Substitutions in a minibinder against a Nannocystis ketosteroid isomerase-related protein

A tryptophan, the only one in its chain, marked the binding site on the target, a ketosteroid isomerase-related protein from Nannocystis. The site also held methionine, leucine, isoleucine and valine side chains, along with several arginines. The structures were computed, and every effect on binding was estimated from the modelled interface rather than measured.

Target sequence: MQTGNKERVIAVLDAFCRKDLDVAADYFAEDATLTNNTVTVVHRGRPAIRAHLERWHTMFSDAAAHSIELLEAGNTIVGIFYGEGTNTGPIGDKPATGKRYSIRYCEIYHFGPDGKIVANEAFFDQLTMLRQLGLAT

Starting binder, 77 residues: GAEELREKLDEAEAYVRSTEDFSPDMRAVFLFQLAMLRQAAESSSPDDDGEMEERIERMFAKIRRAAVRAALERRRQ

Predicted structure:
């Protein structure tokens, strides 16, 4: 029985929410990229991707995703979901605010022929998130 | 190397903090973006330092362009 790419996206998001970061990272190809398109930053390779996921939980210890809608086009999955979390750790030199964000994310997952994620791109409204967190007006 | 990346990020951060033409919101956005870029640089492989340096330079160029636009808008007011 063959696991589909939509099922793989659900699994990686679930692993992230559980903080099972070794499992989450394993869904990525060894040389995969994860791009935060709000900054021109590329995390290349499983160790860098795992570190990024860990840092997000450091800033937002209860970071989670829910209300997941998935669209499939060939080997590409577009995930639309609420990302949420409480700011419990510092962001740059700003101490934790204790405030919560809840915003709509769009993430694009590009799959290789072996069913691993070869590229993941994240899009979200950072200004809205910062306003919710009390870090912007 | 890692020290050079850190120095470039420090320079960009100081520029954002000292640029009077940025609104408080624009400053907050750029500081957040620089914080994310710094975290990525701290985790990058030395083999990726060239790519990371290019991305830091591209971010700083974007910030400088935004400062020019903000200054021009302020002049019109």
């Amino acid at each position: 029985m063959q696991t589909g790419n939509k099922e793989r996206v659900i699994a990686v998001l679930d692993a992230f929410c559980r903080k099972d970061l070794d499992v989450a990272a394993d869904y990525f190809a060894e040389d995969a990229t994860l791009t935060n398109n709000t900054v021109t930053v590329v995390h290349r390779g499983r160790p860098a991707i795992r570190a990024h996921l860990e840092r997000w939980h450091t800033m937002f210890s209860d970071a989670a995703a829910h209300s997941i809608e998935l669209l499939e086009a060939g080997n590409t999955i577009v995930g639309i979901f609420y990302g949420e979390g409480t700011n419990t750790g510092p962001i740059g030199d700003k101490p934790a605010t204790g405030k919560r964000y809840s915003i709509r994310y769009c993430e694009i997952y590009h799959f290789g022929p072996d069913g691993k994620i070869v590229a993941n791109e994240a899009f979200f409204d950072q200004l809205t998130m910062l306003r919710q967190l009390g870090l912007a007006t | 190397g890692a020290e050079e990346l850190r120095e470039k990020l420090d320079e960009a951060e100081a520029y954002v903090r000292s640029t009077e033409d940025f609104s408080p919101d624009m400053r907050a956005v750029f500081l957040f973006q620089l914080a994310m870029l710094r975290q990525a640089a701290e985790s990058s492989s030395p083999d990726d330092d060239g790519e990371m340096e290019e991305r830091i330079e591209r971010m700083f160029a974007k910030i400088r362009r935004a400062a020019v636009r903000a200054a021009l808008e302020r002049r019109r007011q």

The starting binder engaged the target mainly through its second helix, where Phe32 lay in a largely hydrophobic patch and Asp25 paired with target Arg131. From the first and third helices, binder Arg17 and Glu51 formed salt bridges with target Asp93 and Arg44, respectively. Both chains had an arginine at position 55. All substitutions were in the binder, and each mutant was made from and compared with the working design, meaning the best one up to that point.

1. Phe32→Ser and Arg58→Lys together sharply decreased predicted affinity, and the binder could not be placed reliably. Phe32 had rested against target Ile91, Gln126, Met129 and Leu130, whereas Arg58, in the third helix, had no consistent partner. A small, polar serine cannot fill such a patch, so loss of the ring was the likelier cause.

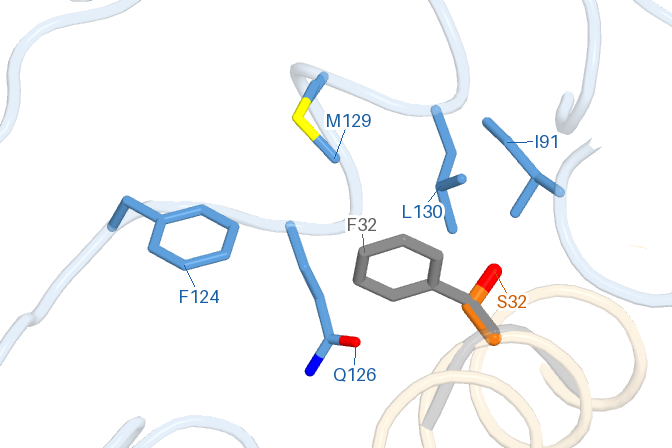
Phe32→Ser overlaid on the earlier pose, with the old side chain gray, the new one orange, and target Ile91, Phe124, Gln126, Met129 and Leu130 blue. Here and below, any dashes link polar atoms that lie close in one sampled model; some don't hold up in repeat predictions, and the text doesn't count them.

2. With Gln39→Met and Arg55→Met, the modelled interface deteriorated. In the second helix, Gln39 had hydrogen-bonded to target Arg55; its replacement touched target Met59 instead. In the third, Met55 kept the contact with target Val42 and added Val41, while binder Met36 reached target Trp56. The added nonpolar contact apparently did not repay the lost polar interactions.

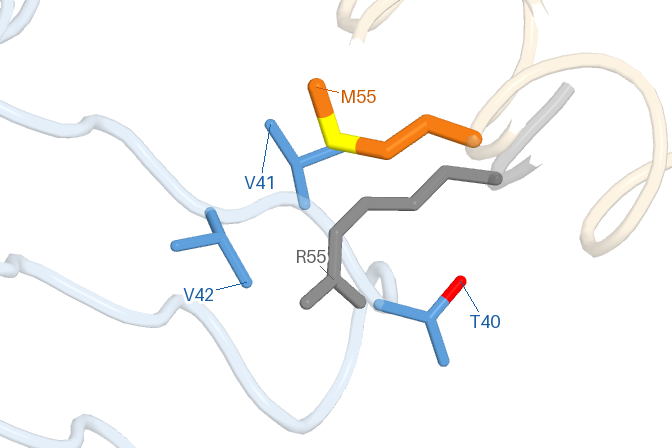
Binder Arg55→Met beside target Thr40, Val41 and Val42.

3. Val29→Phe and Gln33→His, both in the second helix, caused a large deterioration of the modelled interface and left no dependable binding mode. Val29 had leaned on target Leu127, and Gln33 had touched target Val39 and hydrogen-bonded to Gln126. Rigid rings may have been too bulky here, although neither substitution was tested alone.

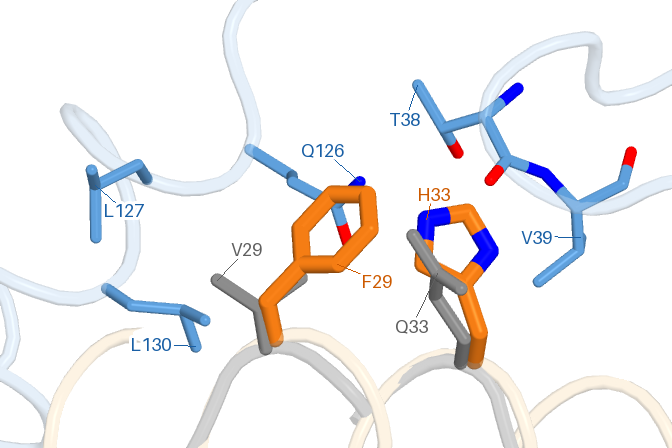
Val29→Phe and Gln33→His superimposed on the earlier pose, near target Val39, Gln126, Leu127 and Leu130.

4. Combining Ala40→Glu with Arg55→Asn decreased predicted affinity. Ala40, in the second helix, had only grazed the target, whereas glutamate hydrogen-bonded to target His43 and formed a salt bridge with target Arg55. Binder Asn55 bonded to the backbone of target Val42. However, binder Asp25, Met36 and Gln39 lost packing against target Thr137, Val39 and Arg55, respectively, suggesting that the new bonds came at the expense of the helix's fit.

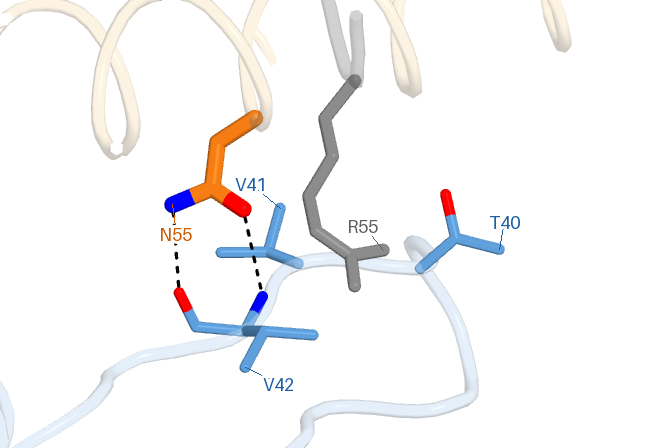
Binder Arg55→Asn with target Thr40, Val41 and Val42.

5. For Asp25→Tyr with Glu51→Arg, predicted affinity decreased steeply, and no trustworthy complex emerged. Besides pairing with target Arg131, Asp25 had lain against target Leu127 and Thr137 and hydrogen-bonded to the latter's backbone and side chain. Tyrosine removed that compact carboxylate, while Arg51 put a positive charge where an acid had paired with target Arg44. Either change could have been responsible.

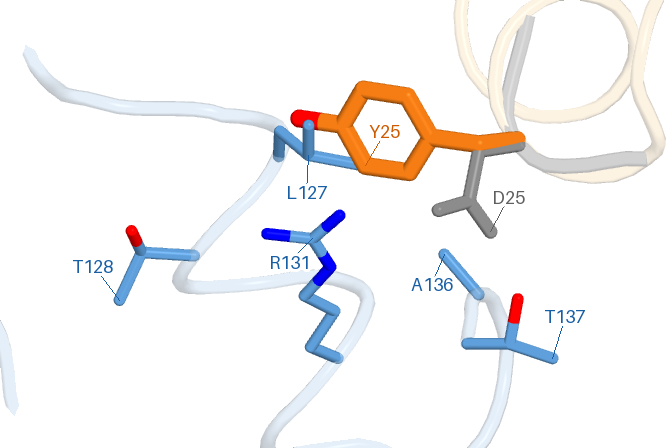
Asp25→Tyr laid onto the earlier pose, among target Leu127, Arg131, Ala136 and Thr137.

6. Asp25→Met and Glu51→Leu made the modelled interface deteriorate severely, leaving the binder's position uncertain. These nonpolar side chains could not replace the salt bridges to target Arg131 and Arg44. Because no charge was reversed this time, losing the two acids appeared to be damaging enough.

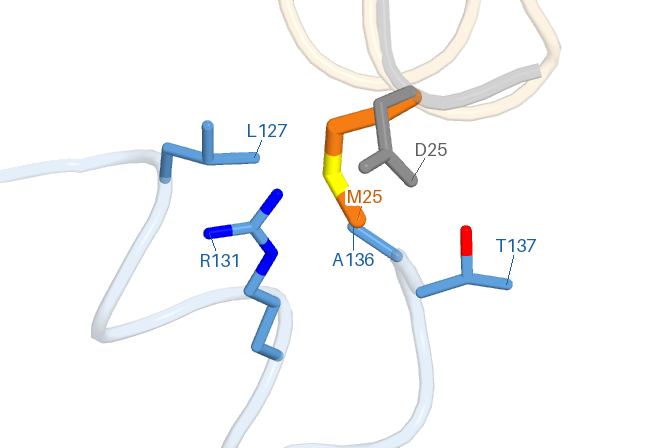
Asp25→Met overlaid on the earlier pose, with target Leu127, Arg131, Ala136 and Thr137.

7. The mutant carrying Gln33→Asn and Met36→Phe showed a large decrease in predicted affinity and had no well-defined placement. In the middle of the second helix, Gln33 had reached target Val39 and Gln126, and Met36 had touched target Val39 and Met59. Asparagine may have been too short to keep the hydrogen bond to Gln126, or phenylalanine too rigid to stand in for methionine.

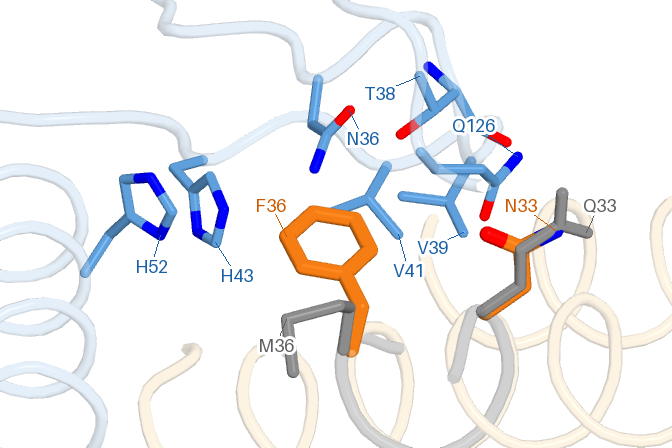
Met36→Phe and Gln33→Asn superimposed on the earlier pose, near target Val39, Val41, His52 and Gln126.

8. With Glu20→Pro and Ala35→Glu, the modelled interface improved, and this mutant became the working design. Ala35, in the second helix, had scarcely reached target Gly92; the longer glutamate lay against both Ile91 and Gly92 of that loop. Binder Phe32 gained contact with target Trp56, while Met36 lost target Val39. Position 20 had no consistent target contact before or after, but proline may have stiffened its loop, so the gain could not be assigned to either substitution.

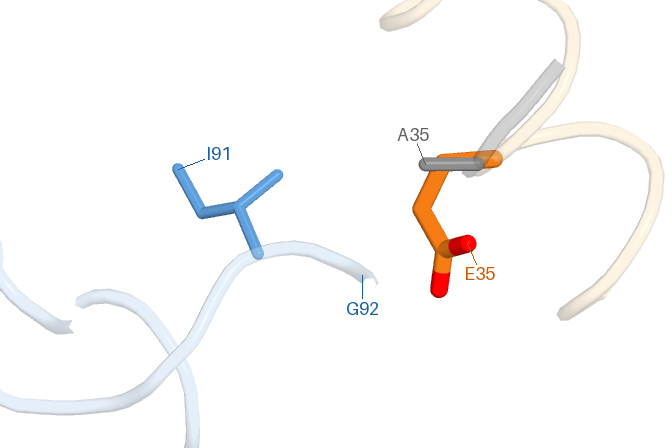
Ala35→Glu beside target Ile91 and Gly92.

9. Asp25→Ser and Arg55→Phe greatly decreased predicted affinity. Serine retained a hydrogen bond to target Thr137 but lost the aspartate's other interactions, including the salt bridge to target Arg131. Phe55 still touched target Val42 and removed a positive charge near target Arg44, but gave up the arginine's hydrogen bond to the backbone of target Thr40. The depleted network at position 25 seemed the greater cost.

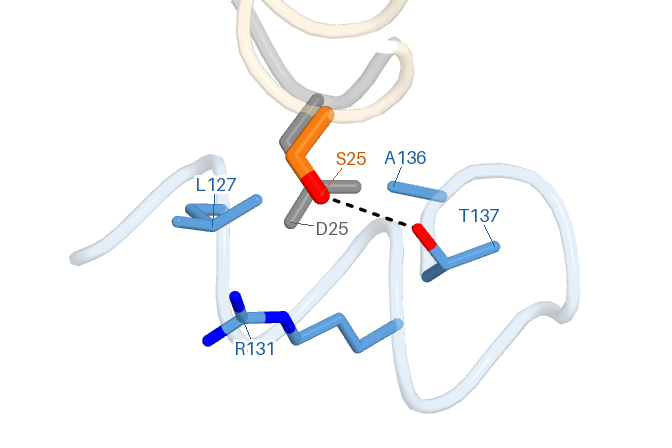
Asp25→Ser with target Leu127, Arg131, Ala136 and Thr137.

10. After Ala28→Tyr and Arg55→Met, the modelled interface deteriorated markedly. In the second helix, Ala28 had sat against target Ala136, whereas tyrosine met target Lys94 and Leu135. Neighboring Val29 left target Leu127 and gained a backbone hydrogen bond to target Gln126, hinting that the ring had displaced the helix. Met55 traded the bond to target Thr40 for contact with Val41, and binder Met59 lost touch with target Val39.

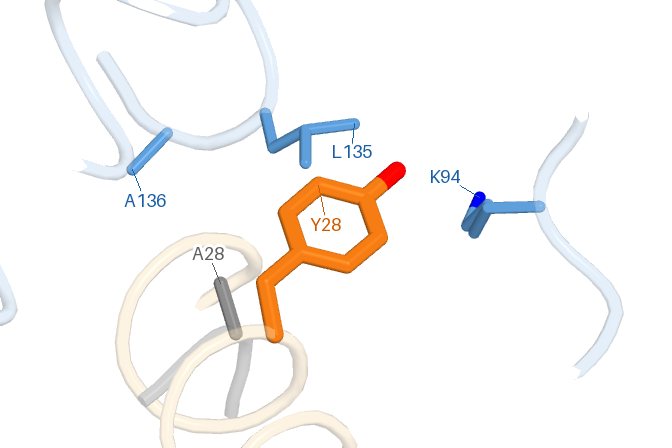
Ala28→Tyr near target Lys94, Leu135 and Ala136.

11. Ala40→Gln paired with Arg55→Tyr decreased predicted affinity. Gln40 touched target His43 and hydrogen-bonded to the backbone of Val42. Tyr55 stayed against target Val42 without the bond to Thr40, and binder Glu42 lost a salt bridge to target Arg55. As in mutant 4, a larger residue at position 40 gained contacts while others disappeared, though binder Arg55 was replaced both times.

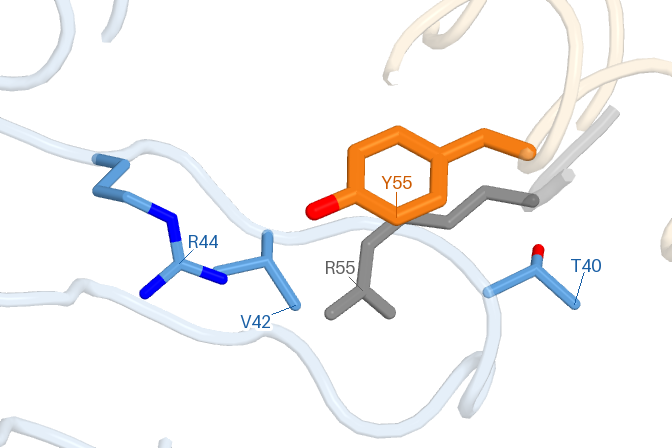
Binder Arg55→Tyr beside target Thr40, Val42 and Arg44.

12. Asp25→Asn and Ala28→Leu led to a large decrease in predicted affinity. Asparagine preserved the packing and the hydrogen bonds to target Thr137, losing only the salt bridge to target Arg131. Leu28 still touched target Ala136, and binder Val29 gained a backbone hydrogen bond to target Gln126. This pointed to a need for negative charge at position 25, although bulk at position 28 may also have contributed.

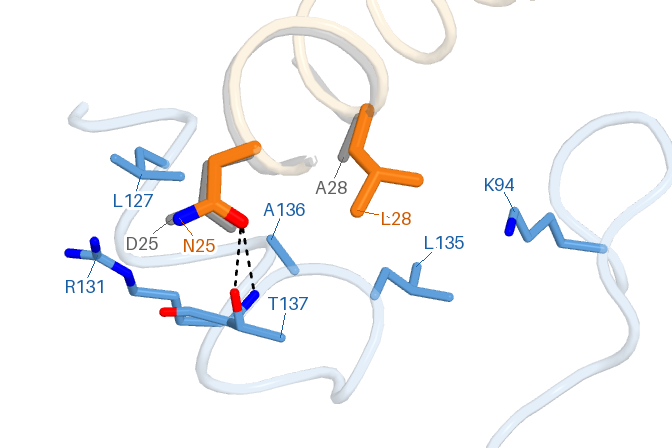
Asp25→Asn and Ala28→Leu among target Leu127, Arg131, Leu135, Ala136 and Thr137.

13. When Asp25→Glu was combined with Glu35→Trp, the modelled interface deteriorated sharply. Glu25 kept the charge but contacted only target Thr137, suggesting that an extra methylene misplaced the carboxylate for target Arg131. Trp35 touched target Met59 and Gly92 but not Ile91. It may also have crowded its neighbors, since binder Phe32 lost target Trp56 and Met36 lost target Met59.

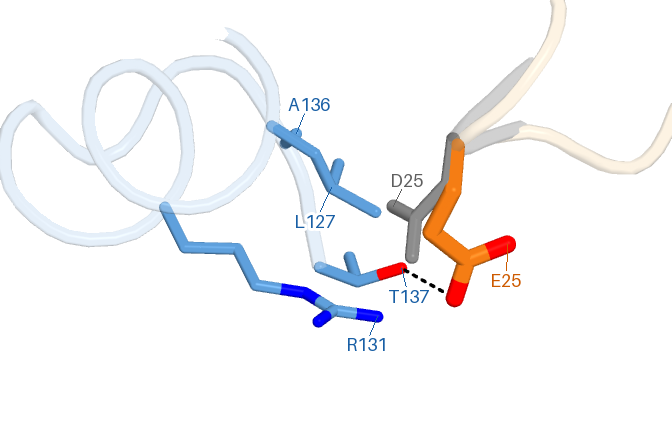
Asp25→Glu with target Leu127, Arg131, Ala136 and Thr137.

14. Gln39→His and Ser43→Asp increased predicted affinity, and both were carried forward in the working design. Near the end of the second helix, Ser43 had hydrogen-bonded to target Arg55; aspartate formed a salt bridge with it and packed against both that residue and target Ala51. His39 lost a backbone hydrogen bond but stayed against target Arg55 and also reached target Met59. Charge pairing and broader packing plausibly both helped.

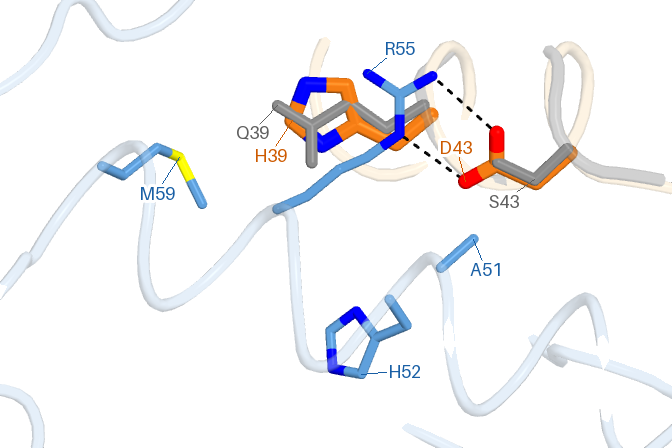
Ser43→Asp and Gln39→His beside target Ala51, His52, Arg55 and Met59.

15. With Asp25→Glu and Glu35→Arg, predicted affinity decreased greatly, and the binder adopted no reliable pose. Lengthening the acid may again have upset the network with target Arg131 and Thr137. Arginine also reversed the charge of a residue that had lain against target Ile91 and Gly92, so the two effects could not be separated.

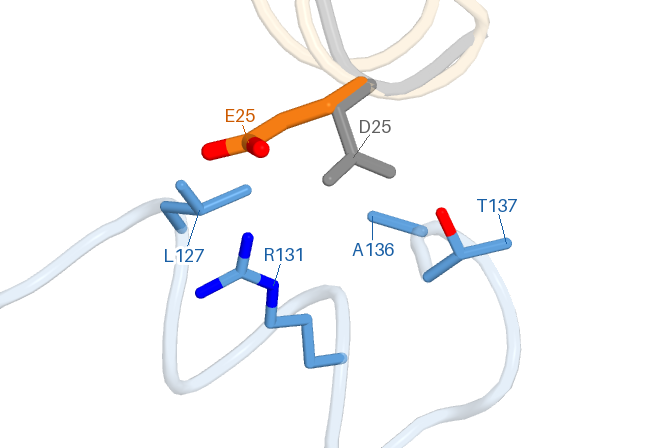
Asp25→Glu laid onto the earlier pose, near target Leu127, Arg131, Ala136 and Thr137.

16. Glu42→Gln and Asp43→Phe produced a large deterioration of the modelled interface. Both second-helix acids had formed salt bridges with target Arg55. Gln42 made no lasting contact, Phe43 lay against target Ala48 and Ala51, and binder His39 lost target Met59. An aromatic ring on two alanines appeared to be a poor exchange for charge pairing with the arginine.

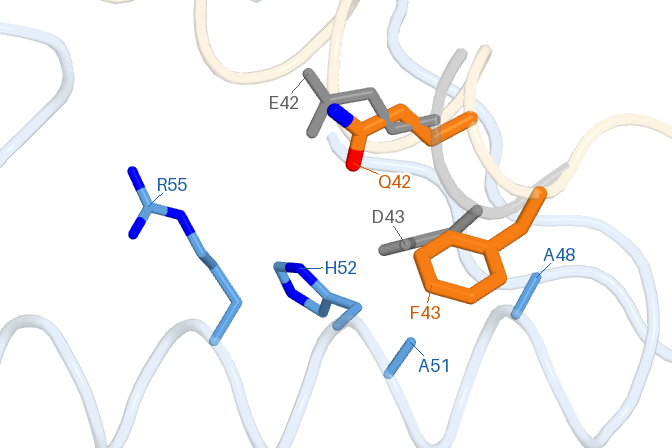
Asp43→Phe and Glu42→Gln with target Ala48, Ala51, His52 and Arg55.

17. In the third helix, Glu51→Asp and Met52→Arg decreased predicted affinity. The shorter acid kept the salt bridge to target Arg44, and Arg52 hydrogen-bonded to the backbone of target Val42, which methionine had only brushed. These contacts did not explain the decrease.

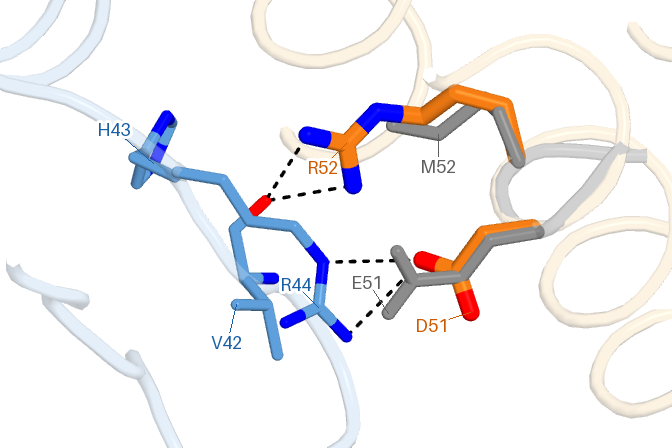
Met52→Arg and Glu51→Asp beside target Val42, His43 and Arg44.

18. For Phe32→Met with Glu51→Lys, the modelled interface deteriorated severely, and no credible placement remained. Phe32 had contacted target Trp56, Ile91, Gln126, Met129 and Leu130, a patch that a flexible methionine might cover less well than a flat ring. Lysine reversed the charge that had paired with target Arg44, which could also account for the result.

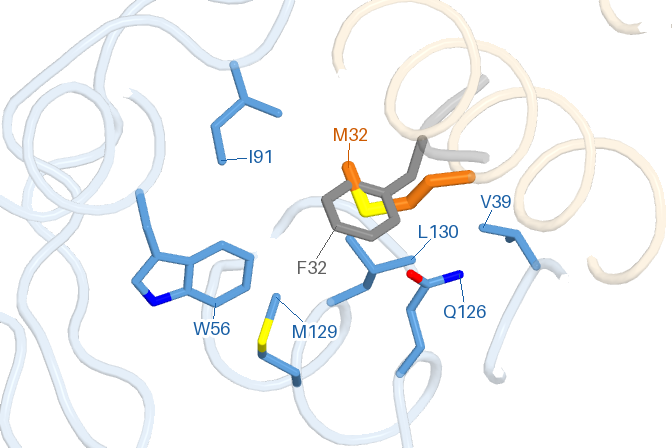
Phe32→Met overlaid on the earlier pose, among target Trp56, Ile91, Gln126, Met129 and Leu130.

The best design overall was mutant 14, which carried Glu20→Pro, Ala35→Glu, Gln39→His and Ser43→Asp. Its interface was modelled with confidence and was greatly improved over that of the starting binder.

Final sequence: GAEELREKLDEAEAYVRSTPDFSPDMRAVFLFQLEMLRHAAEDSSPDDDGEMEERIERMFAKIRRAAVRAALERRRQ

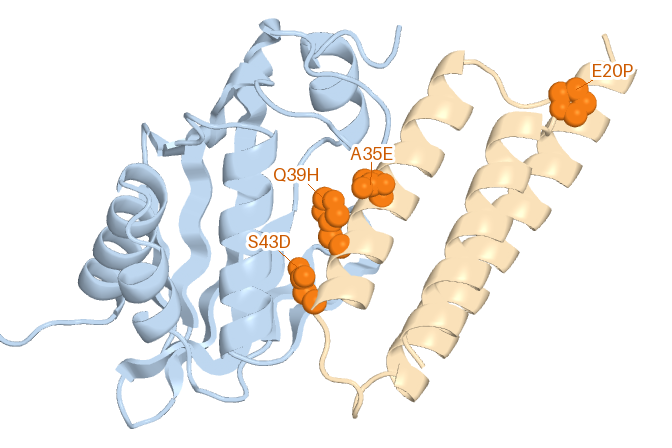
The whole final complex, with the target pale blue, the binder pale orange and the side chains that differ from the start as orange spheres.

The predictions favored a binder helix with a hydrophobic middle and acids toward both ends, although paired substitutions left each position's role an inference. At the center, an aromatic Phe32 covered the patch around target Trp56, Ile91 and Leu130, supported by small Ala28 and Val29, by Gln33, and by nonpolar Met36 and Leu37. At one end, position 25 favored aspartate, whose length and charge suited target Arg131 and Thr137; every mutant that replaced it fared far worse. At the other, Glu42 and Asp43 paired with target Arg55, with His39 packed alongside and Glu35 against the target's Ile91–Gly92 loop. Binder Arg17 and Glu51 added flanking salt bridges to target Asp93 and Arg44.

The predictions disfavored mutants that removed the acids facing the target's arginines, replaced Phe32, or put bulkier side chains at binder positions 28, 29, 36 or 40. No mutant that replaced binder Arg55 improved the modelled interface, and new contacts alone did not guarantee higher predicted affinity.